The surface this binder covered was a patch of beta strands and neighbouring loops, where leucine, isoleucine and tyrosine side chains lay beside a lysine and several acidic residues. It belonged to a YebC/PmpR family DNA-binding transcriptional regulator from Carnobacteriaceae, possibly a single domain of it, and the binder was an antibody Fv. All structures and outcomes here were predicted by a model, and real binding may differ.

Target sequence: MEIALLLEITDFQQAVVYSPQTKKDYSVELTADQAELYQSMLESIENDEDVYVHFDKENMQLTYLDSE

Starting design: VH: EVQLVESGGGLVQPGGSLRLSCAASGFTLDGNWMNWVRQAPGKGLEWVGEIFNLYGDETTHYAESVKGRFTISRDDSKNSLYLQMNSLKTEDTAVYYCARELVPTLYPRTDDERKEPWGQGTTVTVSS VL: DIVMTQTPLSLSVTPGQPASISCKSSQSRDPRLSRRLFNWVLQKPGQSPQRLIYEASNRDSGVPDRFSGSGSGTDFTLKISRVEAEDVGVYYCMQTWPPITFGQGTKLEIK

A model of the two together, with the target as the first chain:
């Protein structure tokens, strides 16, 4: 489990994320709920702000951790 | 205080080997990109390679000019980074620096944890 | 490999005057990522390099506010609003997408 920078959400519920730990981009399928959530987050940020997500590279999925 | 100290430089003949060390203090190597960068006399900076390790996952990258000849490793018990240099060439003559490169975290860092220090350098001379 | 091209390579400035250094990369990433992977490094005479600006525009701790960085994509700029004697040295741009590459360096001198 690592954090990754969310770069974009493409058509058909794909996210492109950048992993600082591997320095590679990954294309990850989203659930419909994830796509809606993360698209809303990308639309609501200002210039120069970043959206970080929890990325499970082993299973190639974005995950939620409860807000702490 | 966050600090990096390189050592192990010296004079070596072409084709020889040398091992550089970089001792870290004020932070642990785990969860950081650690870089080797060199500077030939009178020249600019040239990246040599990097290593990242967290939870047993290790990633390395190397400059093409050193790939296959140099190996970056670390020893967590000594909080130290190493550069093993084999098949040395005269063009490997340089001051060698180690440097920390941070990756994002979800948790706040202290002032020292946010620093990206460079060491003072250690000189390698490859000459007949 | 991403080639970083700095201009000028040498700069002689009267104290109190502004200075500007340009760095252009041979390739572009997503603008947010290109900015995040871009740094300025200063090597003062007789010293090891030290990071000056990270993520294109953020000053490191202890860097005076007369230094500012800007840019995204392939074009980045470092500006010094009023050059002081302690600013002499060689300025390198740096991008951290492997293989990591530096610009050729810009030597700043006081006229």
């Amino acid at each position: 489990m690592e954090i990754a920078l969310l770069l974009e959400i493409t058509d058909f519920q794909q996210a492109v994320v950048y992993s600082p730990q591997t320095k590679k981009d990954y294309s990850v399928e989203l659930t419909a709920d994830q796509a809606e959530l993360y698209q809303s987050m990308l639309e609501s940020i200002e210039n120069d702000e970043d959206v970080y997500v929890h990325f499970d590279k082993e299973n190639m999925q974005l995950t939620y951790l409860d807000s702490e | 205080e966050v600090q990096l100290v390189e050592s192990g430089g010296g004079l070596v003949q072409p084709g020889g080997s040398l091992r550089l060390s970089c001792a870290a203090s004020g932070f642990t190597l785990d969860g950081n990109w650690m870089n080797w960068v060199r500077q030939a006399p009178g020249k600019g900076l040239e990246w040599v390679g990097e290593i990242f390790n967290l939870y047993g996952d290790e990633t390395t990258h190397y400059a093409e000019s050193v790939k296959g000849r140099f190996t970056i490793s670390r020893d967590d018990s000594k909080n130290s980074l190493y550069l093993q240099m084999n098949s040395l060439k005269t063009e490997d003559t340089a001051v060698y620096y180690c440097a920390r490169e941070l990756v994002p975290t979800l948790y706040p860092r202290t002032d020292d944890e946010r620093k990206e220090p460079w060491g003072q350098g250690t000189t390698v001379t490859v000459s007949s | 490999d991403i080639v970083m091209t700095q201009t000028p390579l040498s700069l002689s400035v009267t104290p109190g005057q502004p200075a500007s250094i340009s760095c252009k990369s041979s390739q572009s990433r997503d603008p947010r990522l290109s900015r995040r992977l871009f740094n300025w490094v200063l090597q003062k005479p007789g010293q090891s390099p030290q990071r000056l600006i990270y993520e294109a525009s953020n000053r490191d701790s202890g860097v005076p506010d007369r230094f500012s960085g800007s840019g995204s994509g392939t074009d980045f700029t470092l500006k010094i609003s009023r050059v002081e004697a302690e600013d002499v040295g060689v300025y390198y741009c740096m991008q951290t997408w492997p293989p990591i590459t530096f610009g050729q360096g810009t030597k700043l001198e006081i006229k």

Binder residues are labelled heavy or light and numbered sequentially along each chain, without an antibody numbering scheme. At the start, target K23 formed salt bridges with heavy E50 and E101, with heavy W33 and light W97 packed against it. CDR-H3 lay over target I3, P20 and Y52, while CDR-L1 covered target L7 and Y18 and reached target D25 and D48. Each candidate was compared with the working design, meaning the best one up to that point.

The first candidate carried light R36T, and the model said it weakened the interface. The arginine, in CDR-L1, had formed a hydrogen bond with target Y52. Threonine was probably too short to span the same gap, although the variant could not be placed reliably enough to read its contacts.

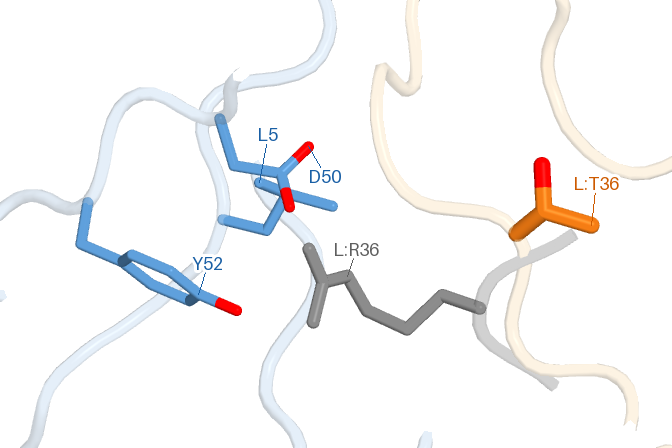
Light R36T laid onto the earlier pose, with the old side chain in gray, the new one in orange and target L5, D50 and Y52 in blue. In every panel, a dashed line is a polar contact in that particular model; a bond that most other predictions lack is treated as absent in the text.

The heavy F52Q variant was predicted to bind the target worse. In CDR-H2, the phenylalanine had rested against target Q21, and with glutamine there the model found no dependable arrangement. A flat ring can offer even a polar side chain a broad packing surface, which a flexible amide may have failed to replace.

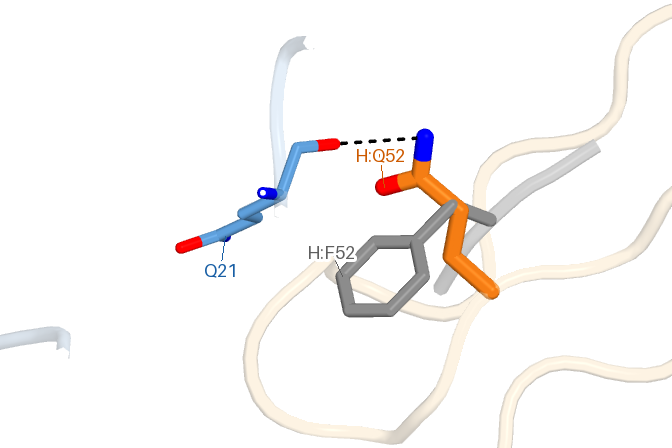
Heavy F52Q beside target Q21.

Once heavy T105M was introduced, predicted binding was neither tighter nor weaker. The CDR-H3 threonine had made no consistent contact, whereas methionine lay against target P20 and Y52. Next door, however, heavy L106 lost touch with target H54, so gain and loss may have cancelled. The threonine stayed.

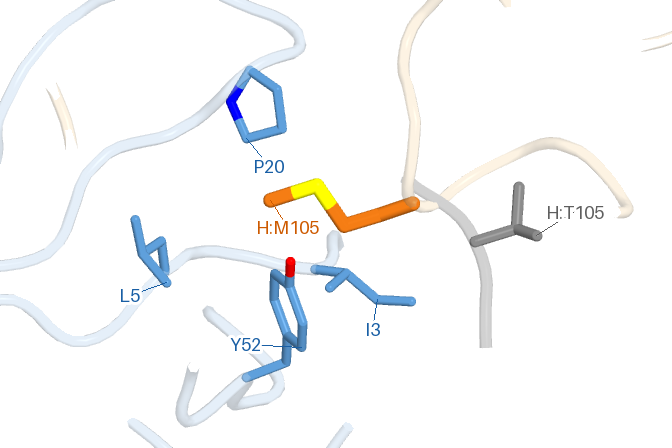
Heavy T105M with target I3, L5, P20 and Y52.

According to the model, light P98I left the strength of the interface about where it was. Proline and isoleucine both packed against target K23 from CDR-L3, so one nonpolar side chain seemed to stand in for the other. Heavy L106 again lost its contact with target H54, and the change was not kept.

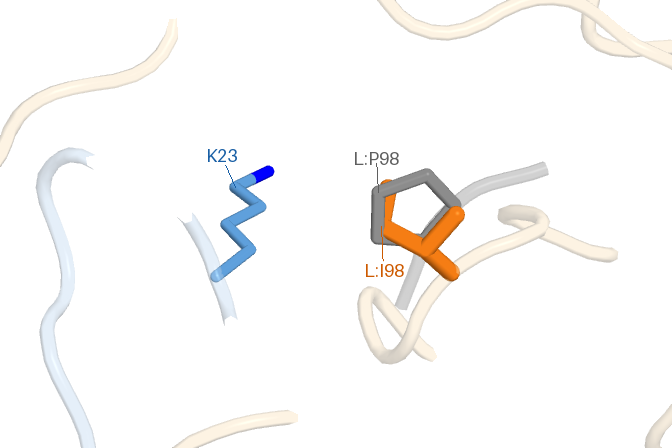
Light P98I next to target K23.

The light R36N variant came out as a poorer binder in the prediction, with no trustworthy pose. Asparagine can donate hydrogen bonds, but it lacks the length and positive charge of the arginine that had reached target Y52. Together with the threonine result, this suggested that polarity alone was not enough here.

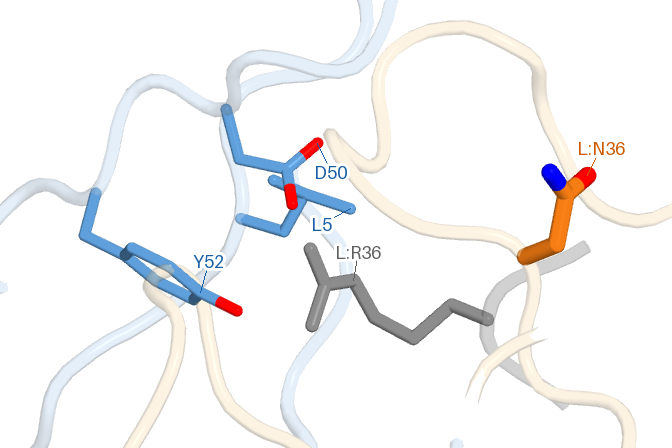
Light R36N laid onto the earlier pose, near target L5, D50 and Y52.

With heavy F52I in place, the antibody was expected to be a weaker binder. Isoleucine kept the position hydrophobic but removed the ring that had met target Q21, and the model could not settle on a placement. The shape of phenylalanine therefore seemed to matter beyond its greasiness.

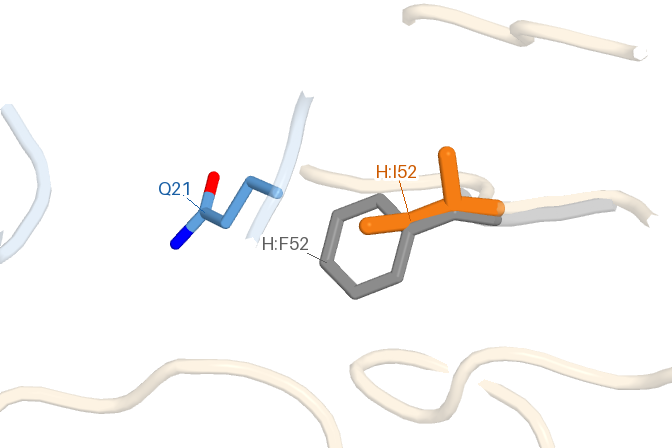
Heavy F52I laid onto the earlier pose, beside target Q21.

The model said heavy L106P strengthened the interface. Leucine at this CDR-H3 position had touched target I3 and H54, while proline kept the first and exchanged the second for target Y52. Proline often sits well against aromatic rings, and its restricted backbone may also have steadied the loop. This candidate became the working design.

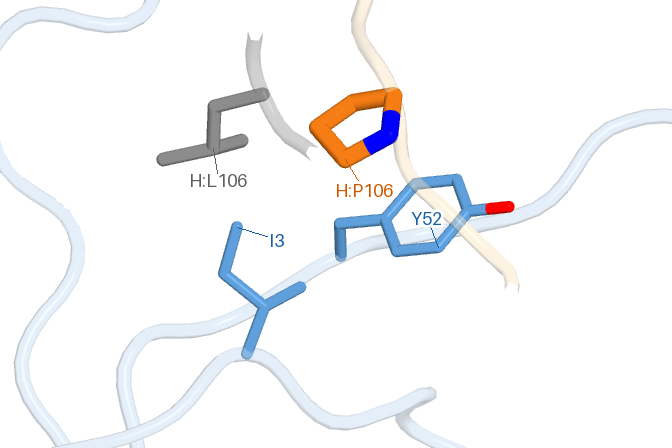
Heavy L106P with target I3 and Y52, the old binder laid onto the new pose.

The heavy F52P variant was computed to bind less well than the new working design. Proline made no lasting contact where the ring had met target Q21, and the surroundings shifted. Heavy W33 moved its hydrogen bond from the backbone of target P20 to that of target Q21, while target K23 lost its packing with heavy E50 and its hydrogen bond to the light T96 backbone. A new salt bridge from heavy D57 to target K57, and packing of heavy E58 against target T22, apparently did not compensate.

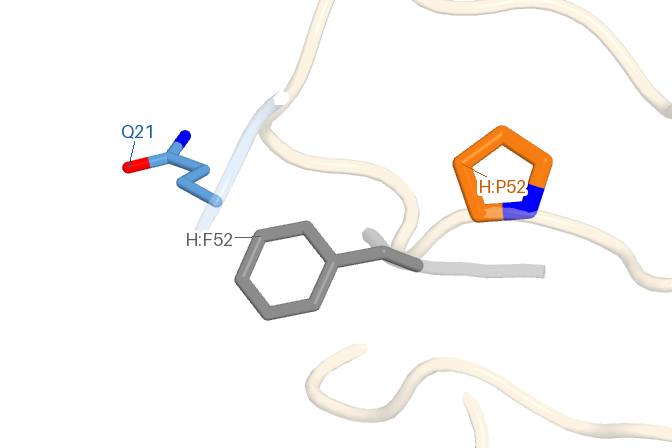
Heavy P52 and the phenylalanine it replaced, shown with target Q21.

Once heavy P104I was introduced, the antibody became a tighter binder in the model. Both the old and new CDR-H3 residues leaned on target P20, so the local contacts did not explain the gain. Farther away, the framework residue heavy H61 picked up a hydrogen bond to the backbone of target T22, perhaps reflecting a small adjustment in how the Fv sat. The change was carried forward.

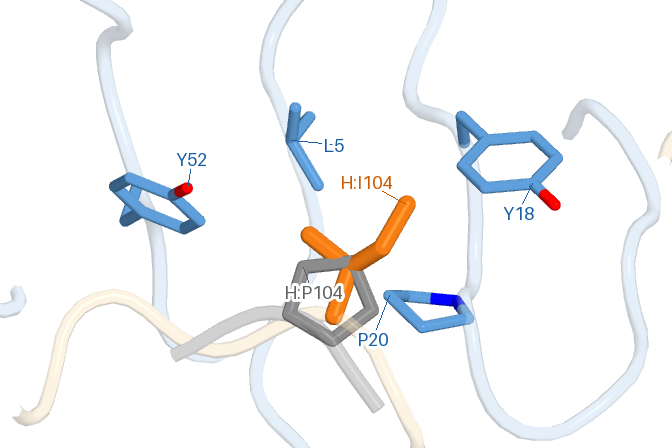
Heavy P104I among target L5, Y18, P20 and Y52.

Heavy Y107K left the modelled interface about as strong as before. In the working design this CDR-H3 tyrosine lay against target I3, and lysine found no regular partner. The contact looked dispensable, possibly because heavy P106 also covered target I3. With nothing gained, the tyrosine was retained.

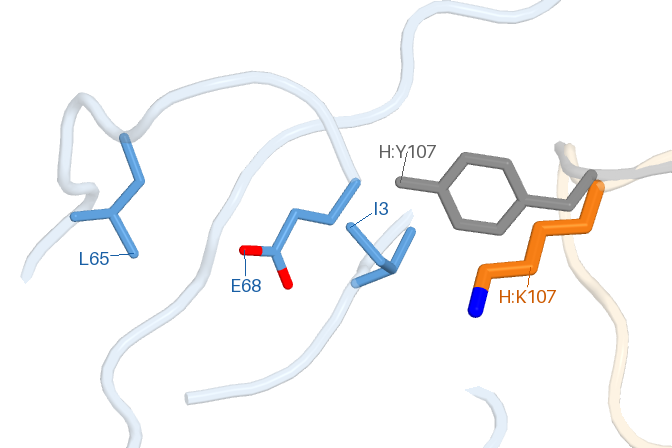
Heavy Y107K with target I3, L65 and E68.

The light L33K variant was predicted to hold the target less tightly. Leucine in CDR-L1 had nestled against target L7 and Y18, and lysine kept those contacts while adding a salt bridge to target D25. Stripping water from a charge beside nonpolar groups can cost more than an ion pair repays. That may have happened here, especially as light R29 already paired with target D25.

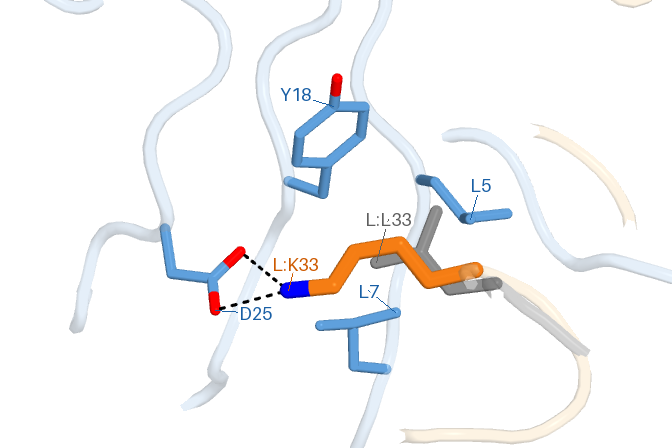
Light L33K among target L5, L7, Y18 and D25.

After light I100L, the expected affinity was about the same. Either side chain only grazed target K23 from CDR-L3, so moving a methyl branch probably altered little. The hydrogen bond from heavy H61 to target T22 disappeared without evident cost, and the working design kept its isoleucine.

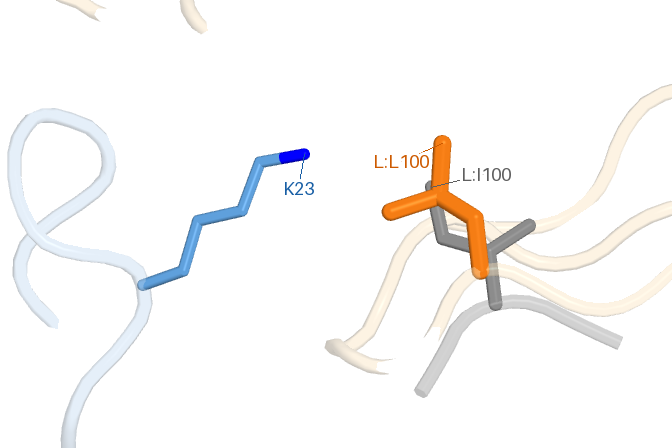
Light I100L near target K23.

The model indicated that light P98A made the interface stronger. Proline had simply packed against target K23, whereas alanine hydrogen-bonded to it through the CDR-L3 backbone. The backbones of light W97 and heavy T105 also gained hydrogen bonds, to target Y18 and Y52 respectively, and heavy I104 reached target L5, although heavy H61 let go of target T22.

Replacing proline frees a backbone NH and relaxes the loop's geometry. Isoleucine had offered that too, in an earlier background and without benefit, so alanine's small size was probably part of what let the backbone approach. The change joined the working design.

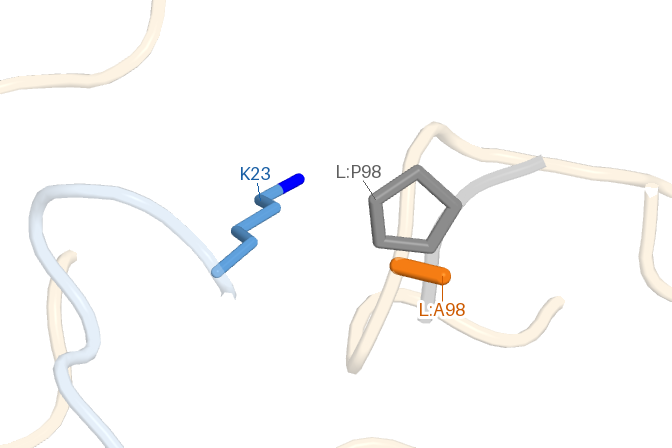
Light P98A beside target K23.

The light D30N variant was predicted to bind about as well as the working design and was set aside. Aspartate and asparagine have nearly the same shape, and each rested on target L7 from CDR-L1. With a nonpolar partner like that, the negative charge seemed to make little difference.

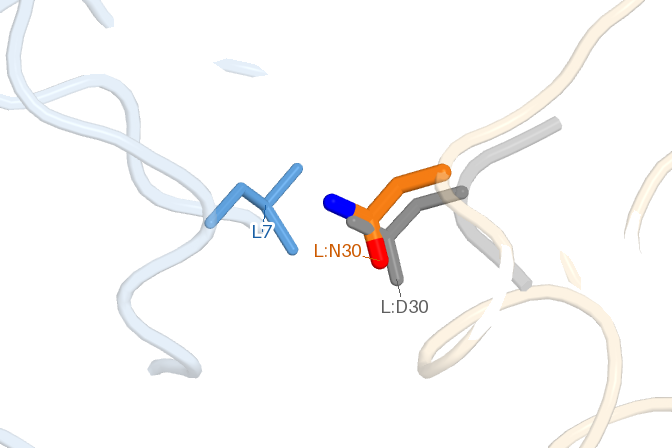
Light D30N next to target L7.

Once light R35K went in, computed binding grew neither stronger nor weaker. The CDR-L1 arginine had lain against target D48 without forming a salt bridge, and lysine kept the charge but made no persistent contact. That packing appeared to contribute little, and the arginine remained.

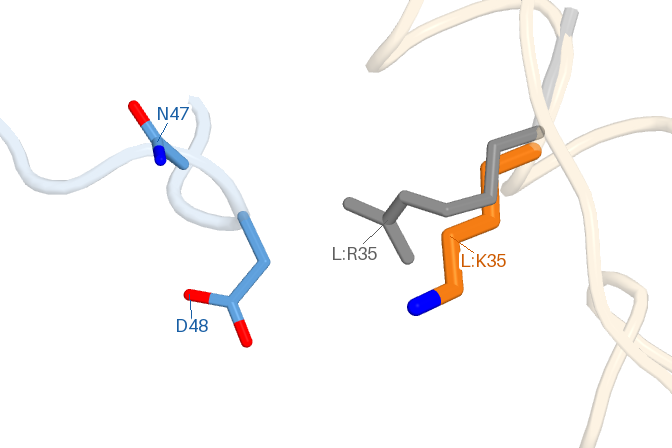
Light R35K with target N47 and D48.

In the model, light L37V weakened the interface. Leucine had reached from CDR-L1 to target Y18, and valine, a carbon shorter, no longer held that contact. Light W97 now packed against target Y18 and heavy I104 against target Y52, but these additions did not seem to replace the leucine's fit.

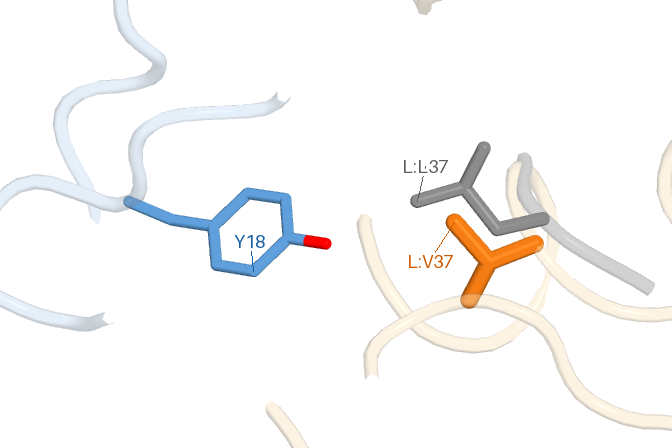
Light L37V beside target Y18.

The heavy L54D variant was expected to bind much like the working design and was not adopted. Trading a hydrophobic side chain for an acid is a big chemical step, but both only brushed target Q21. This CDR-H2 position probably had enough water around it to accommodate either.

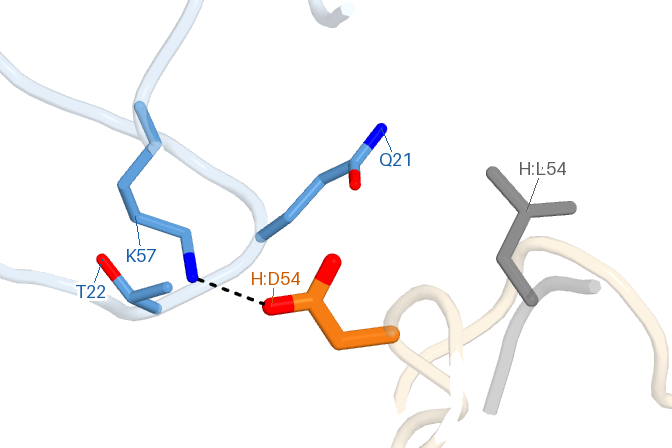
Heavy L54D with target Q21, T22 and K57, the old binder laid onto the new pose.

With light A98W introduced, the antibody became a weaker binder in the prediction. Tryptophan packed against target K23 in place of alanine's backbone hydrogen bond. Its neighbour light W97 gained packing with target Y18 and K23 and a hydrogen bond to the latter's backbone. Elsewhere, heavy T105 lost its bond to target Y52, and light D30 and R32 came away from target L7 and I45. The bulky ring may have bought local contact at the expense of the wider fit.

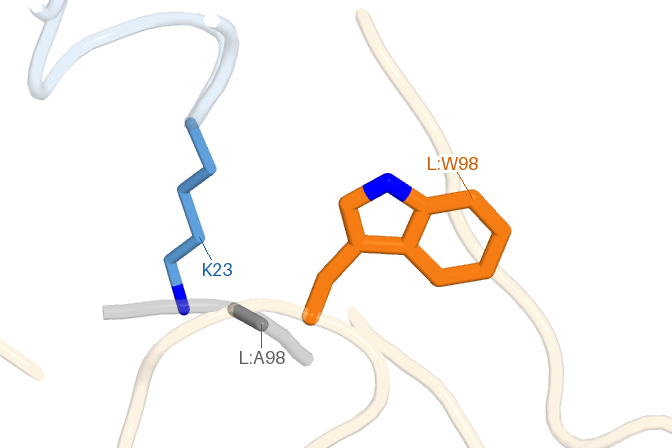
Light A98W next to target K23.

The best design overall combined heavy L106P, heavy P104I and light P98A. It was predicted to bind far better than the starting design, and the model was confident in its interface.

Final design: VH: EVQLVESGGGLVQPGGSLRLSCAASGFTLDGNWMNWVRQAPGKGLEWVGEIFNLYGDETTHYAESVKGRFTISRDDSKNSLYLQMNSLKTEDTAVYYCARELVITPYPRTDDERKEPWGQGTTVTVSS VL: DIVMTQTPLSLSVTPGQPASISCKSSQSRDPRLSRRLFNWVLQKPGQSPQRLIYEASNRDSGVPDRFSGSGSGTDFTLKISRVEAEDVGVYYCMQTWAPITFGQGTKLEIK

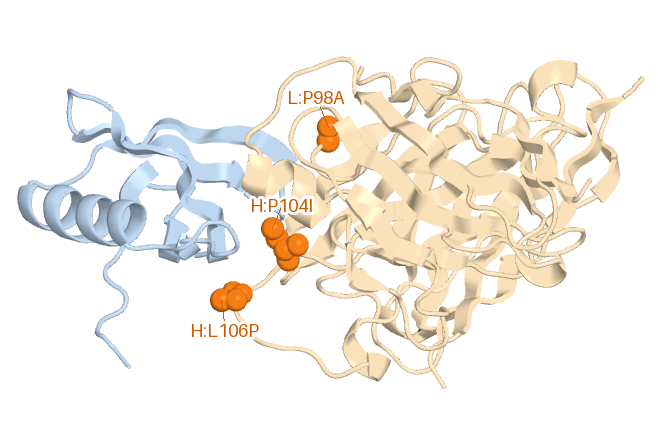
The whole final complex, with the target in pale blue, the binder in pale orange and the side chains of heavy I104, heavy P106 and light A98 as orange spheres.

For this target, the predictions favored a binder that closed around the stretch from target P20 to K23. Heavy E50 and E101 supplied acidic partners for the lysine and heavy W33 lay along the loop, though none of these was varied. Heavy position 52 did best with its aromatic ring against target Q21, ahead of glutamine, isoleucine and proline. Light position 98 did best with a small alanine whose backbone could bond to target K23.

Over target I3, L5, P20 and Y52, the model preferred nonpolar CDR-H3 residues, with isoleucine at heavy 104 and proline at heavy 106. Proline's value depended on the site, since it helped there while replacing it helped at heavy 104 and light 98. Around target Y18, the predictions favored leucines at light 33 and 37. They also favored a long, positive arginine at light 36, which in the final design paired with target D50 and bonded to the backbone of target D48.

The things to avoid, by the same predictions, were shorter side chains at light 36 and 37, a lysine in the nonpolar contact at light 33, a bulky ring at light 98 and loss of the ring at heavy 52. Heavy 54, 105 and 107 and light 30, 35 and 100 each tolerated the one substitution tried. An added salt bridge or extra packing did not reliably improve predicted binding, which seemed to depend more on how well the central residues fitted together.